Researcher: The target is a DUF3152 domain-containing protein from Sediminivirga luteola: MIVLAPASASALPETSEAATARTAATQTPAEVETEPIEAALGHAYRQTVTYEVITRGEITADVDEFRAQAAQTLATHYGWRTLGLLFEEVDSGGDFTLALSADAQVPSFGGACTTFYSCRSGDYVVINQDRWLNATRSWEAADGSLRDYRHMVVNHEVGHWLGHGHRGCAGPGEPAPVMMQQSKGLDGCAPNPWPLPDEQFSSNLGIERFAG

The starting design is a 64-residue minibinder: MFNYIEFEAKDGNKYLIKYEYDKEKDQIYIYFIQKKVGGYYPVSDEEMIRVAKEAKKYLLEKHK

This is the structural model for those sequences.
Amino acid sequence: MIVLAPASASALPETSEAATARTAATQTPAEVETEPIEAALGHAYRQTVTYEVITRGEITADVDEFRAQAAQTLATHYGWRTLGLLFEEVDSGGDFTLALSADAQVPSFGGACTTFYSCRSGDYVVINQDRWLNATRSWEAADGSLRDYRHMVVNHEVGHWLGHGHRGCAGPGEPAPVMMQQSKGLDGCAPNPWPLPDEQFSSNLGIERFAG
Amino acid sequence: MFNYIEFEAKDGNKYLIKYEYDKEKDQIYIYFIQKKVGGYYPVSDEEMIRVAKEAKKYLLEKHK
Repeated sequence: MIVLAPASASALPETSEAATARTAATQTPAEVETEPIEAALGHAYRQTVTYEVITRGEITADVDEFRAQAAQTLATHYGWRTLGLLFEEVDSGGDFTLALSADAQVPSFGGACTTFYSCRSGDYVVINQDRWLNATRSWEAADGSLRDYRHMVVNHEVGHWLGHGHRGCAGPGEPAPVMMQQSKGLDGCAPNPWPLPDEQFSSNLGIERFAG
Repeated sequence: MFNYIEFEAKDGNKYLIKYEYDKEKDQIYIYFIQKKVGGYYPVSDEEMIRVAKEAKKYLLEKHK
């Protein structure tokens, strides 16, 4: 059994002081957190994935915070970066588009996108602003934090773009696969924002899973 | 193509390490380190730094 209980504890720990330090610091979380790890690992990536950030509809969330926190999620060495990917925001065009959308406009992205939830439609990775601001009751009931919810929803929808479909809970107390629909319920699993070891591949990018 | 090794660190634990050797620069790039306890699990930041340093030394010597 592959257990990722530590995966609910971010490799980029958000201390209780992160909110109070936000107003005093101009450093990006990736710069502060990654320097000693990056030196130890040697800047391990083989492929750059680019993305543009857009908004749609009336946005009340802090867009700069959204961009910074999404970038931190994608730079975390426990996340999709384990596939050998460097995610890089660009001004326009990109391999995918990360959209922060007002709830009412989420369906306008097409596909299976509906109100209330986040979704992926083609090259749109769509984060519903209401979920970004509030998470869901089921996530909170499972003792998930808002910061971890934001990690989860970004990783989940990017995971769809990487070629993953949905997965279920493996059993009570197990960490949820990041590709589980954790916004809707945990089915006894622990909330988990990071890809499990058996999720660390991408059919869309031709990146194979370790078969061990 | 990614390379994998099961590495026993000085702490006595075994780790699965995903890496690449850059022959031109004679450098090791590590993509992940996972601790083996029945299965493979993520490691703390401290474990990652410590084990990476040990593993790179071993892997550089192995590739000579």

How does it sit?

Modeller: All structures and outcomes here are computed, with no experimental confirmation. The binder's third strand runs along target residues Leu41 to Ala44, with binder Ile30 hydrogen-bonding backbone to backbone with target Leu41. Its helix lies against target Ile37 and Ala40, while its first two strands reach target Arg46, Thr82 and Phe210.

Researcher: Binder Tyr4, in the first strand, rests on target Phe210, and Phe32, in the third, on target Thr82. Would switching to Y4F/F32L improve our hit?

Modeller: No, the prediction is a lateral change. Both contacts persist, suggesting that neither the tyrosine hydroxyl nor the ring at 32 is essential.

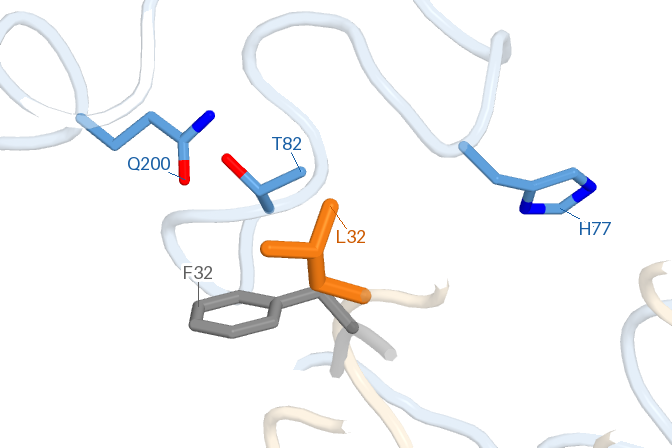
F32L near target His77, Thr82 and Gln200, with the old side chain gray, the new one orange and target residues blue. Throughout, dashed lines are the polar contacts of just the one model drawn; the text follows the consensus of the predictions, so the two can differ.

Researcher: Is K62L likely to hurt? That helix lysine has no lasting target contact.

Modeller: No, predicted binding stays about the same. The pose shifts, but leucine also finds no partner.

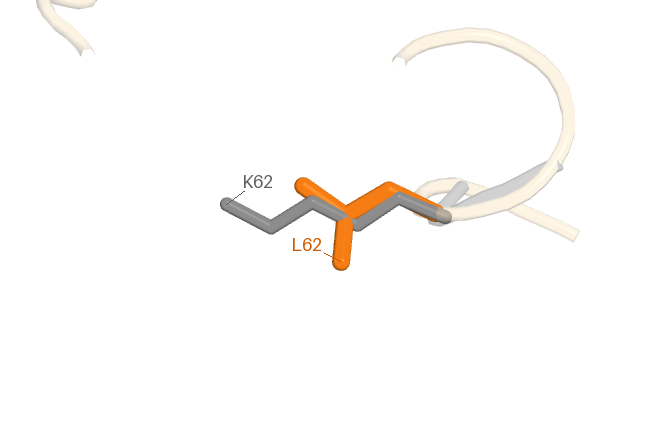
K62L, with the old binder overlaid on the new pose and no target residue nearby.

Researcher: Besides Tyr4 on target Phe210, binder Glu20 in the second strand forms a salt bridge with target Arg46. Is Y4M/E20W an upgrade?

Modeller: No, a predicted downgrade, with no reliable placement. Tryptophan cannot replace the charge pairing and methionine lacks a ring, so either could be responsible.

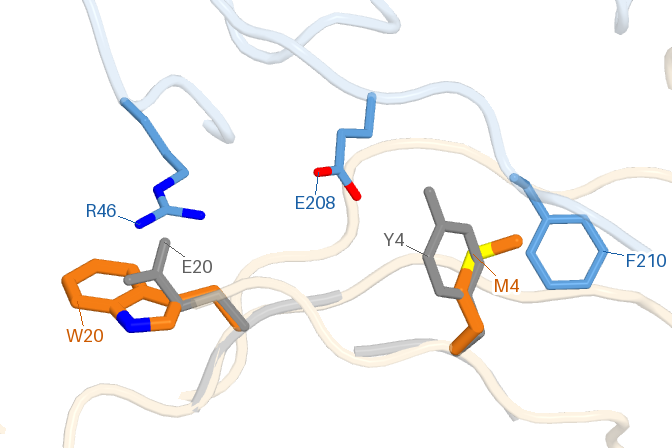
Y4M/E20W overlaid on the earlier pose, near target Arg46, Glu208 and Phe210.

Researcher: How does A9G look? Ala9 is in the first strand, clear of the target.

Modeller: Unremarkable, with modelled binding about level. Glycine stays clear too, and a new backbone hydrogen bond from binder Met1 to target Arg46 brings no evident benefit.

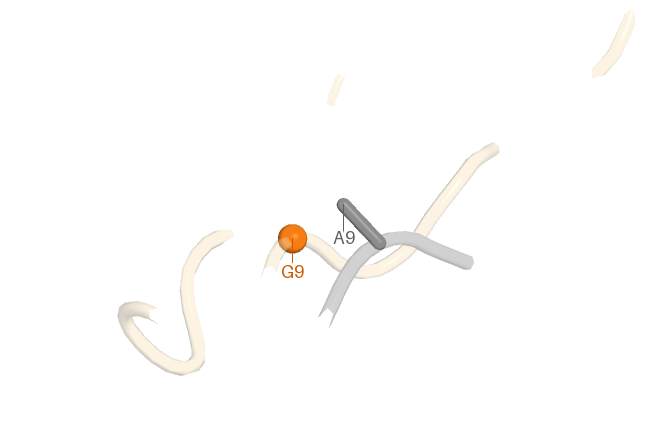
A9G, with no target residue close enough to draw.

Researcher: Asp45, in the binder's helix, touches target Ile37 and lies near the like-charged target Glu33. Would you expect D45E to help?

Modeller: No, engagement seems unaffected in the prediction. Glutamate keeps the Ile37 contact and escapes the close charge pairing, so that repulsion probably costs little.

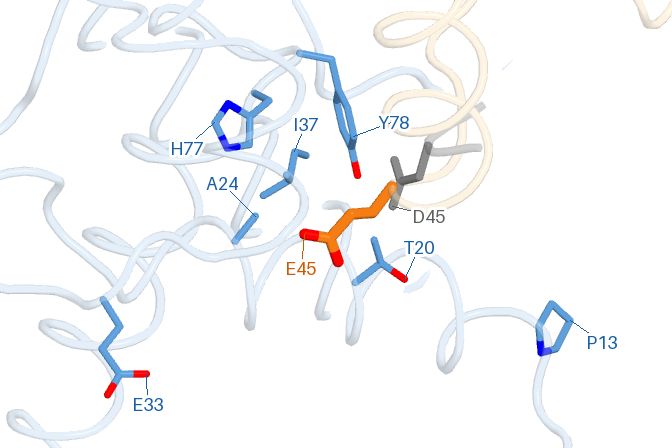
D45E among target residues including Glu33, Ile37, His77 and Tyr78.

Researcher: Ile49, a helical turn along, sits against target Pro36, Ile37 and Ala40. Is binding worse or better with I49L?

Modeller: Predicted to be worse, and the pose becomes uncertain. Leucine is equally hydrophobic but branches farther out, so this patch may depend on isoleucine's shape.

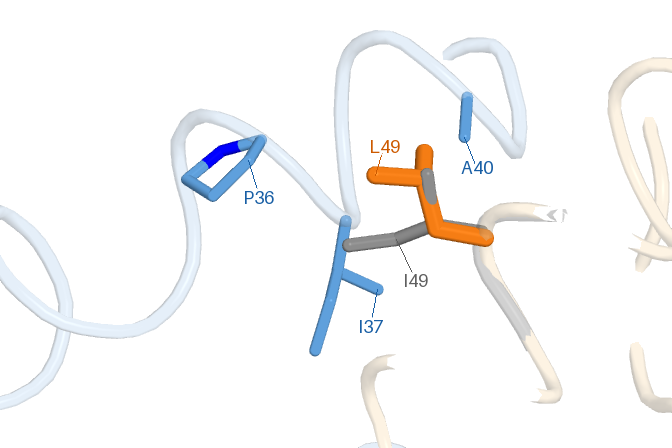
I49L overlaid on the earlier pose, beside target Pro36, Ile37 and Ala40.

Researcher: Asn3, in the first strand, doesn't hold on to the target. Would N3E improve things?

Modeller: No, it's computed as a lateral change. The added charge has no steady partner either.

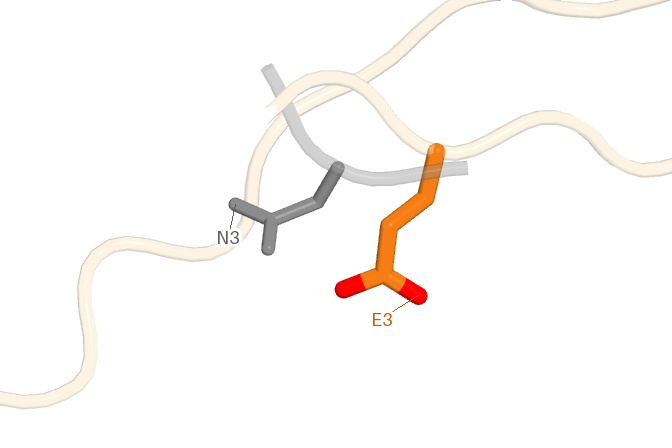
N3E, with no target residue in drawing range.

Researcher: Binder Asp26, in the third strand, makes no regular contact, while loop residue Pro42 rests on target Tyr78. Is D26N/P42L likely to hurt?

Modeller: No, it's predicted to help, and it becomes the current lead. Neither new residue touches the target consistently, though binder Phe2 gains target Gly84. A freer loop or reduced negative charge might contribute, but the edits can't be separated.

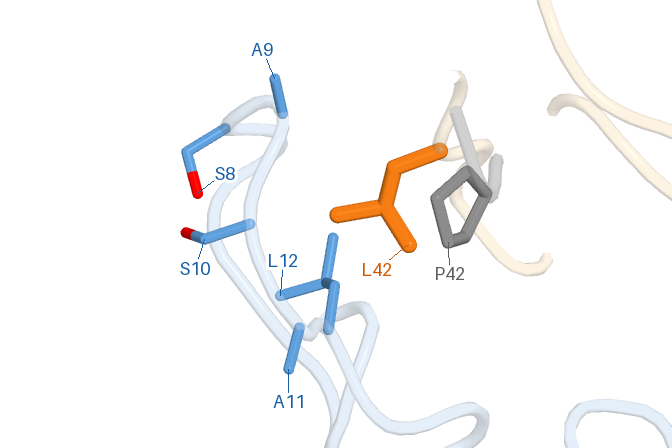
P42L near target Ser8 to Leu12, with the old binder overlaid on the new pose.

Researcher: Lys18, in the second strand, hydrogen-bonds to target Thr82's backbone, and loop residue Tyr40 lies on target Pro197. Is K18R/Y40I an upgrade over the current lead?

Modeller: No, it's a predicted downgrade. Arginine keeps that bond and also reaches target Gln200, while isoleucine still meets Pro197. Binder Tyr31 gains target Arg46, but Phe2 loses target Gly84. Perhaps a ring suits the proline better, though either edit could be the cause.

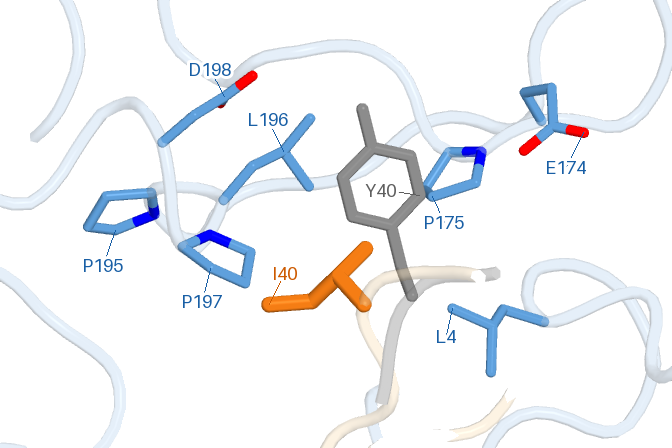
Y40I near target residues including Pro195, Leu196 and Pro197.

Researcher: How does E46K look? Binder Glu46 is in the helix, with no steady target partner.

Modeller: Promising: predicted binding improves, so it joins the current lead. Lysine makes no lasting contact itself, but neighboring Asp45 gains a hydrogen bond to target His77. Reversing the charge may suit the target's acidic surroundings.

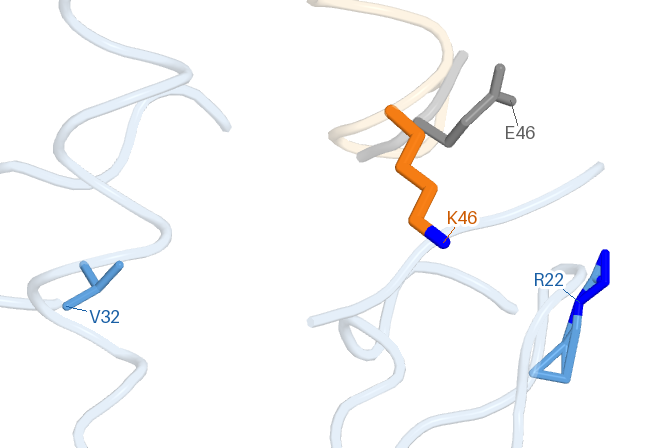
E46K near target Arg22 and Val32.

Researcher: Phe32 sits on target Thr82, while helix residue Lys56 hydrogen-bonds to target Ala40's backbone and leans on target Leu41. Would you expect F32T/K56A to help?

Modeller: No, it's expected to hinder engagement badly, leaving no dependable pose. Threonine offers less hydrophobic surface than phenylalanine or the tolerated leucine, and alanine loses lysine's hydrogen-bonding tip. Either loss may matter.

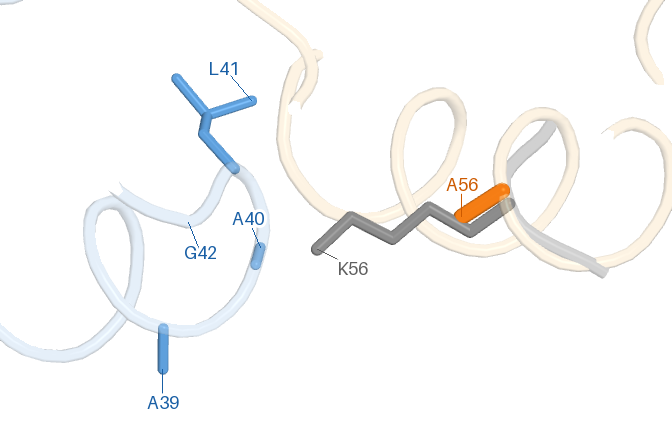
K56A overlaid on the earlier pose, beside target Ala39 to Gly42.

Researcher: Loop residue Val43 hydrogen-bonds through its backbone to target Tyr78. Is binding worse or better with V43L?

Modeller: Far worse in the prediction. That bond disappears and the pose shifts. Binder Phe2 and Phe32 pick up contacts, but hydrogen bonds from binder Met1, Gln34 and Asp45 go. Valine's compact shape probably helps position the loop.

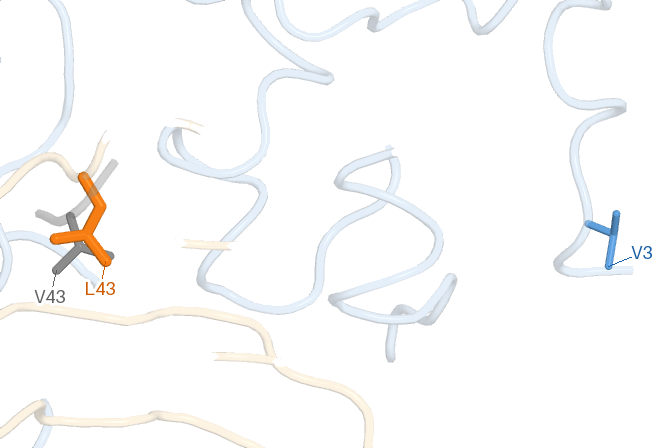
V43L near target Val3.

Researcher: Met48, in the helix, nestles among target Ile37, Leu41, His77 and Tyr78. Would M48F improve on the current lead?

Modeller: No, it's a large predicted setback. Phenylalanine trades Tyr78 for target Ala40 and the pose moves, costing binder Ile30 its packing on Leu41 and Asp45 its backbone bond to Tyr78. A rigid ring seems to fit less well than a flexible chain.

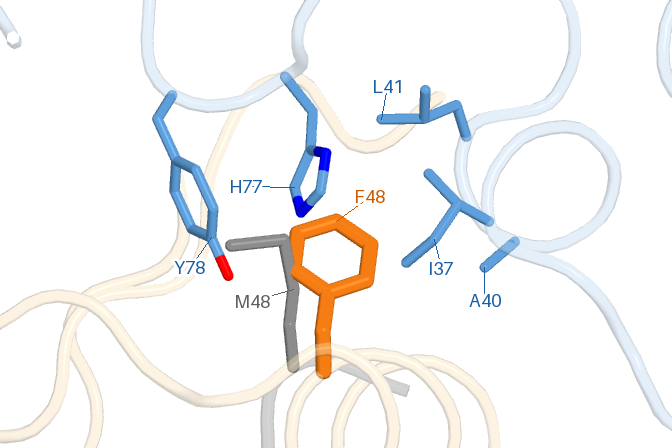
M48F amid target Ile37, Ala40, Leu41, His77 and Tyr78.

Researcher: Gln34, in the third strand, touches target Pro197 and hydrogen-bonds to target Gln200. Is Q34H likely to hurt?

Modeller: No, it's predicted to help greatly, and it enters the current lead. Histidine keeps both interactions, perhaps presenting a flatter face to the proline. Binder Glu20 gains target Ala44 and Tyr31 gains target Thr82, although Lys56 slips off target Leu41.

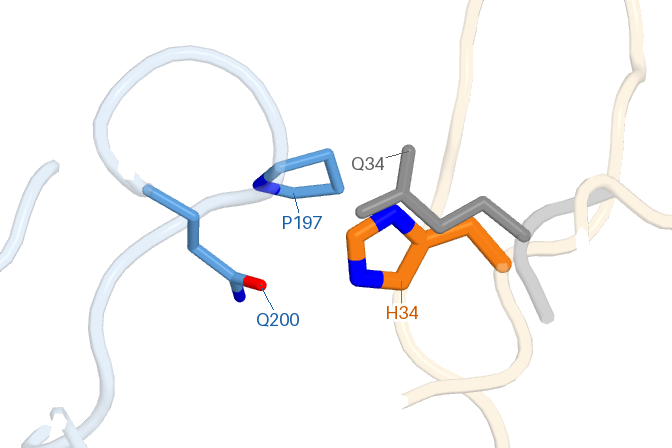
Q34H beside target Pro197 and Gln200.

Researcher: Lys18 still bonds to target Thr82's backbone. Is K18I an upgrade?

Modeller: No, a steep predicted downgrade, with no trustworthy placement. Unlike lysine or arginine, isoleucine has no side-chain donor for that bond, which likely explains the drop.

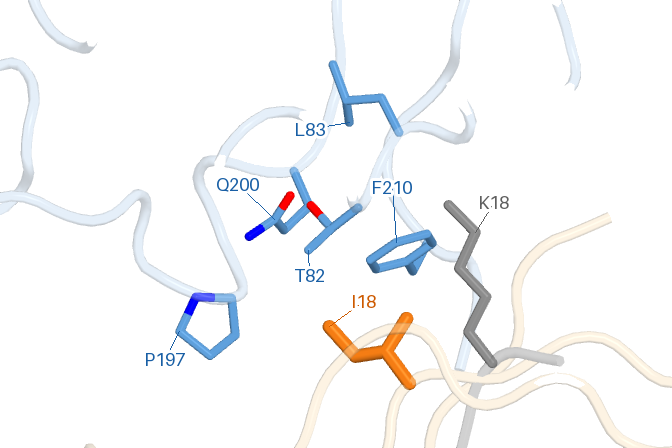
K18I with target Thr82, Leu83, Pro197, Gln200 and Phe210.

Researcher: Loop residue Lys25 stays off the target, while Tyr31, in the third strand, covers target Ala44, Thr82 and Gly84. How does K25S/Y31E look?

Modeller: Poor; modelled binding deteriorates sharply and the pose is unresolved. Putting a charge where a broad ring lay is the likelier cause, though K25S may contribute.

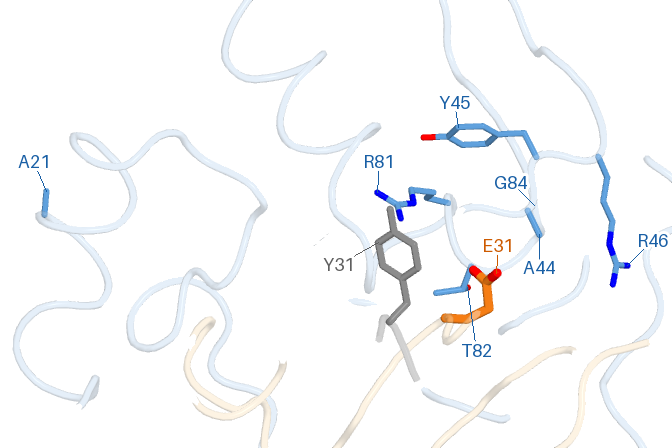
Y31E near target residues including Ala44, Arg46, Thr82 and Gly84.

Researcher: Tyr4 still rests on target Phe210. Would you expect Y4I to help?

Modeller: No, it's predicted to hinder engagement greatly. Isoleucine still touches Phe210, but binder Glu20 loses target Ala44 and Leu42 moves from target Pro197, which it touches in the current lead, to Tyr78. Binder Lys56 regains target Leu41. Given that phenylalanine is tolerated, an aromatic ring probably matters here.

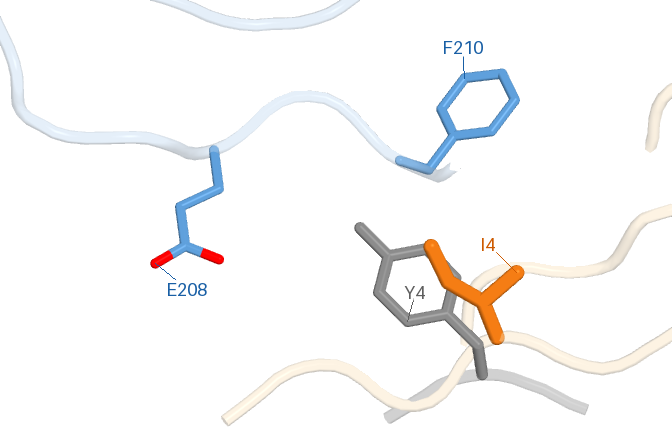
Y4I beside target Glu208 and Phe210.

Researcher: Which design comes out best overall?

Modeller: The one carrying D26N/Q34H/P42L/E46K, predicted to bind far better than the start, with a confidently modelled interface: MFNYIEFEAKDGNKYLIKYEYDKEKNQIYIYFIHKKVGGYYLVSDKEMIRVAKEAKKYLLEKHK

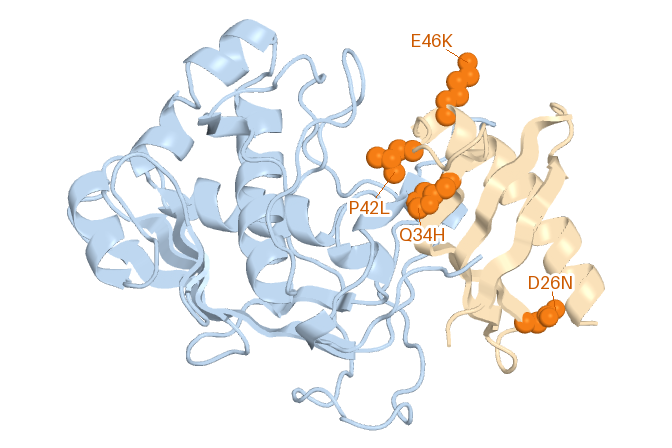
The final complex, with the target pale blue, the binder pale orange and the changed side chains as orange spheres.

Researcher: So what does this target want from a binder?

Modeller: The predictions favor a strand that pairs with target Leu41, backed by closely fitted helix side chains: flexible Met48 among target Ile37, Leu41, His77 and Tyr78, and Ile49 on target Pro36, Ile37 and Ala40. They also favor an aromatic at binder position 4 against target Phe210, a hydrogen-bond donor like Lys18 for target Thr82's backbone, His34 against target Pro197 and Gln200, and compact Val43 by target Tyr78. Lysine beats glutamate at 46.

On evidence from paired edits only, they favor Asn26 with Leu42, and keeping Glu20 for target Arg46, tyrosines at 31 and 40, a sizable hydrophobe at 32 and Lys56 for target Ala40's backbone. They argue against stripping away those rings and polar tips, against leucine at 43 or 49 and against phenylalanine at 48, where even a modest hydrophobic swap appears to upset the fit.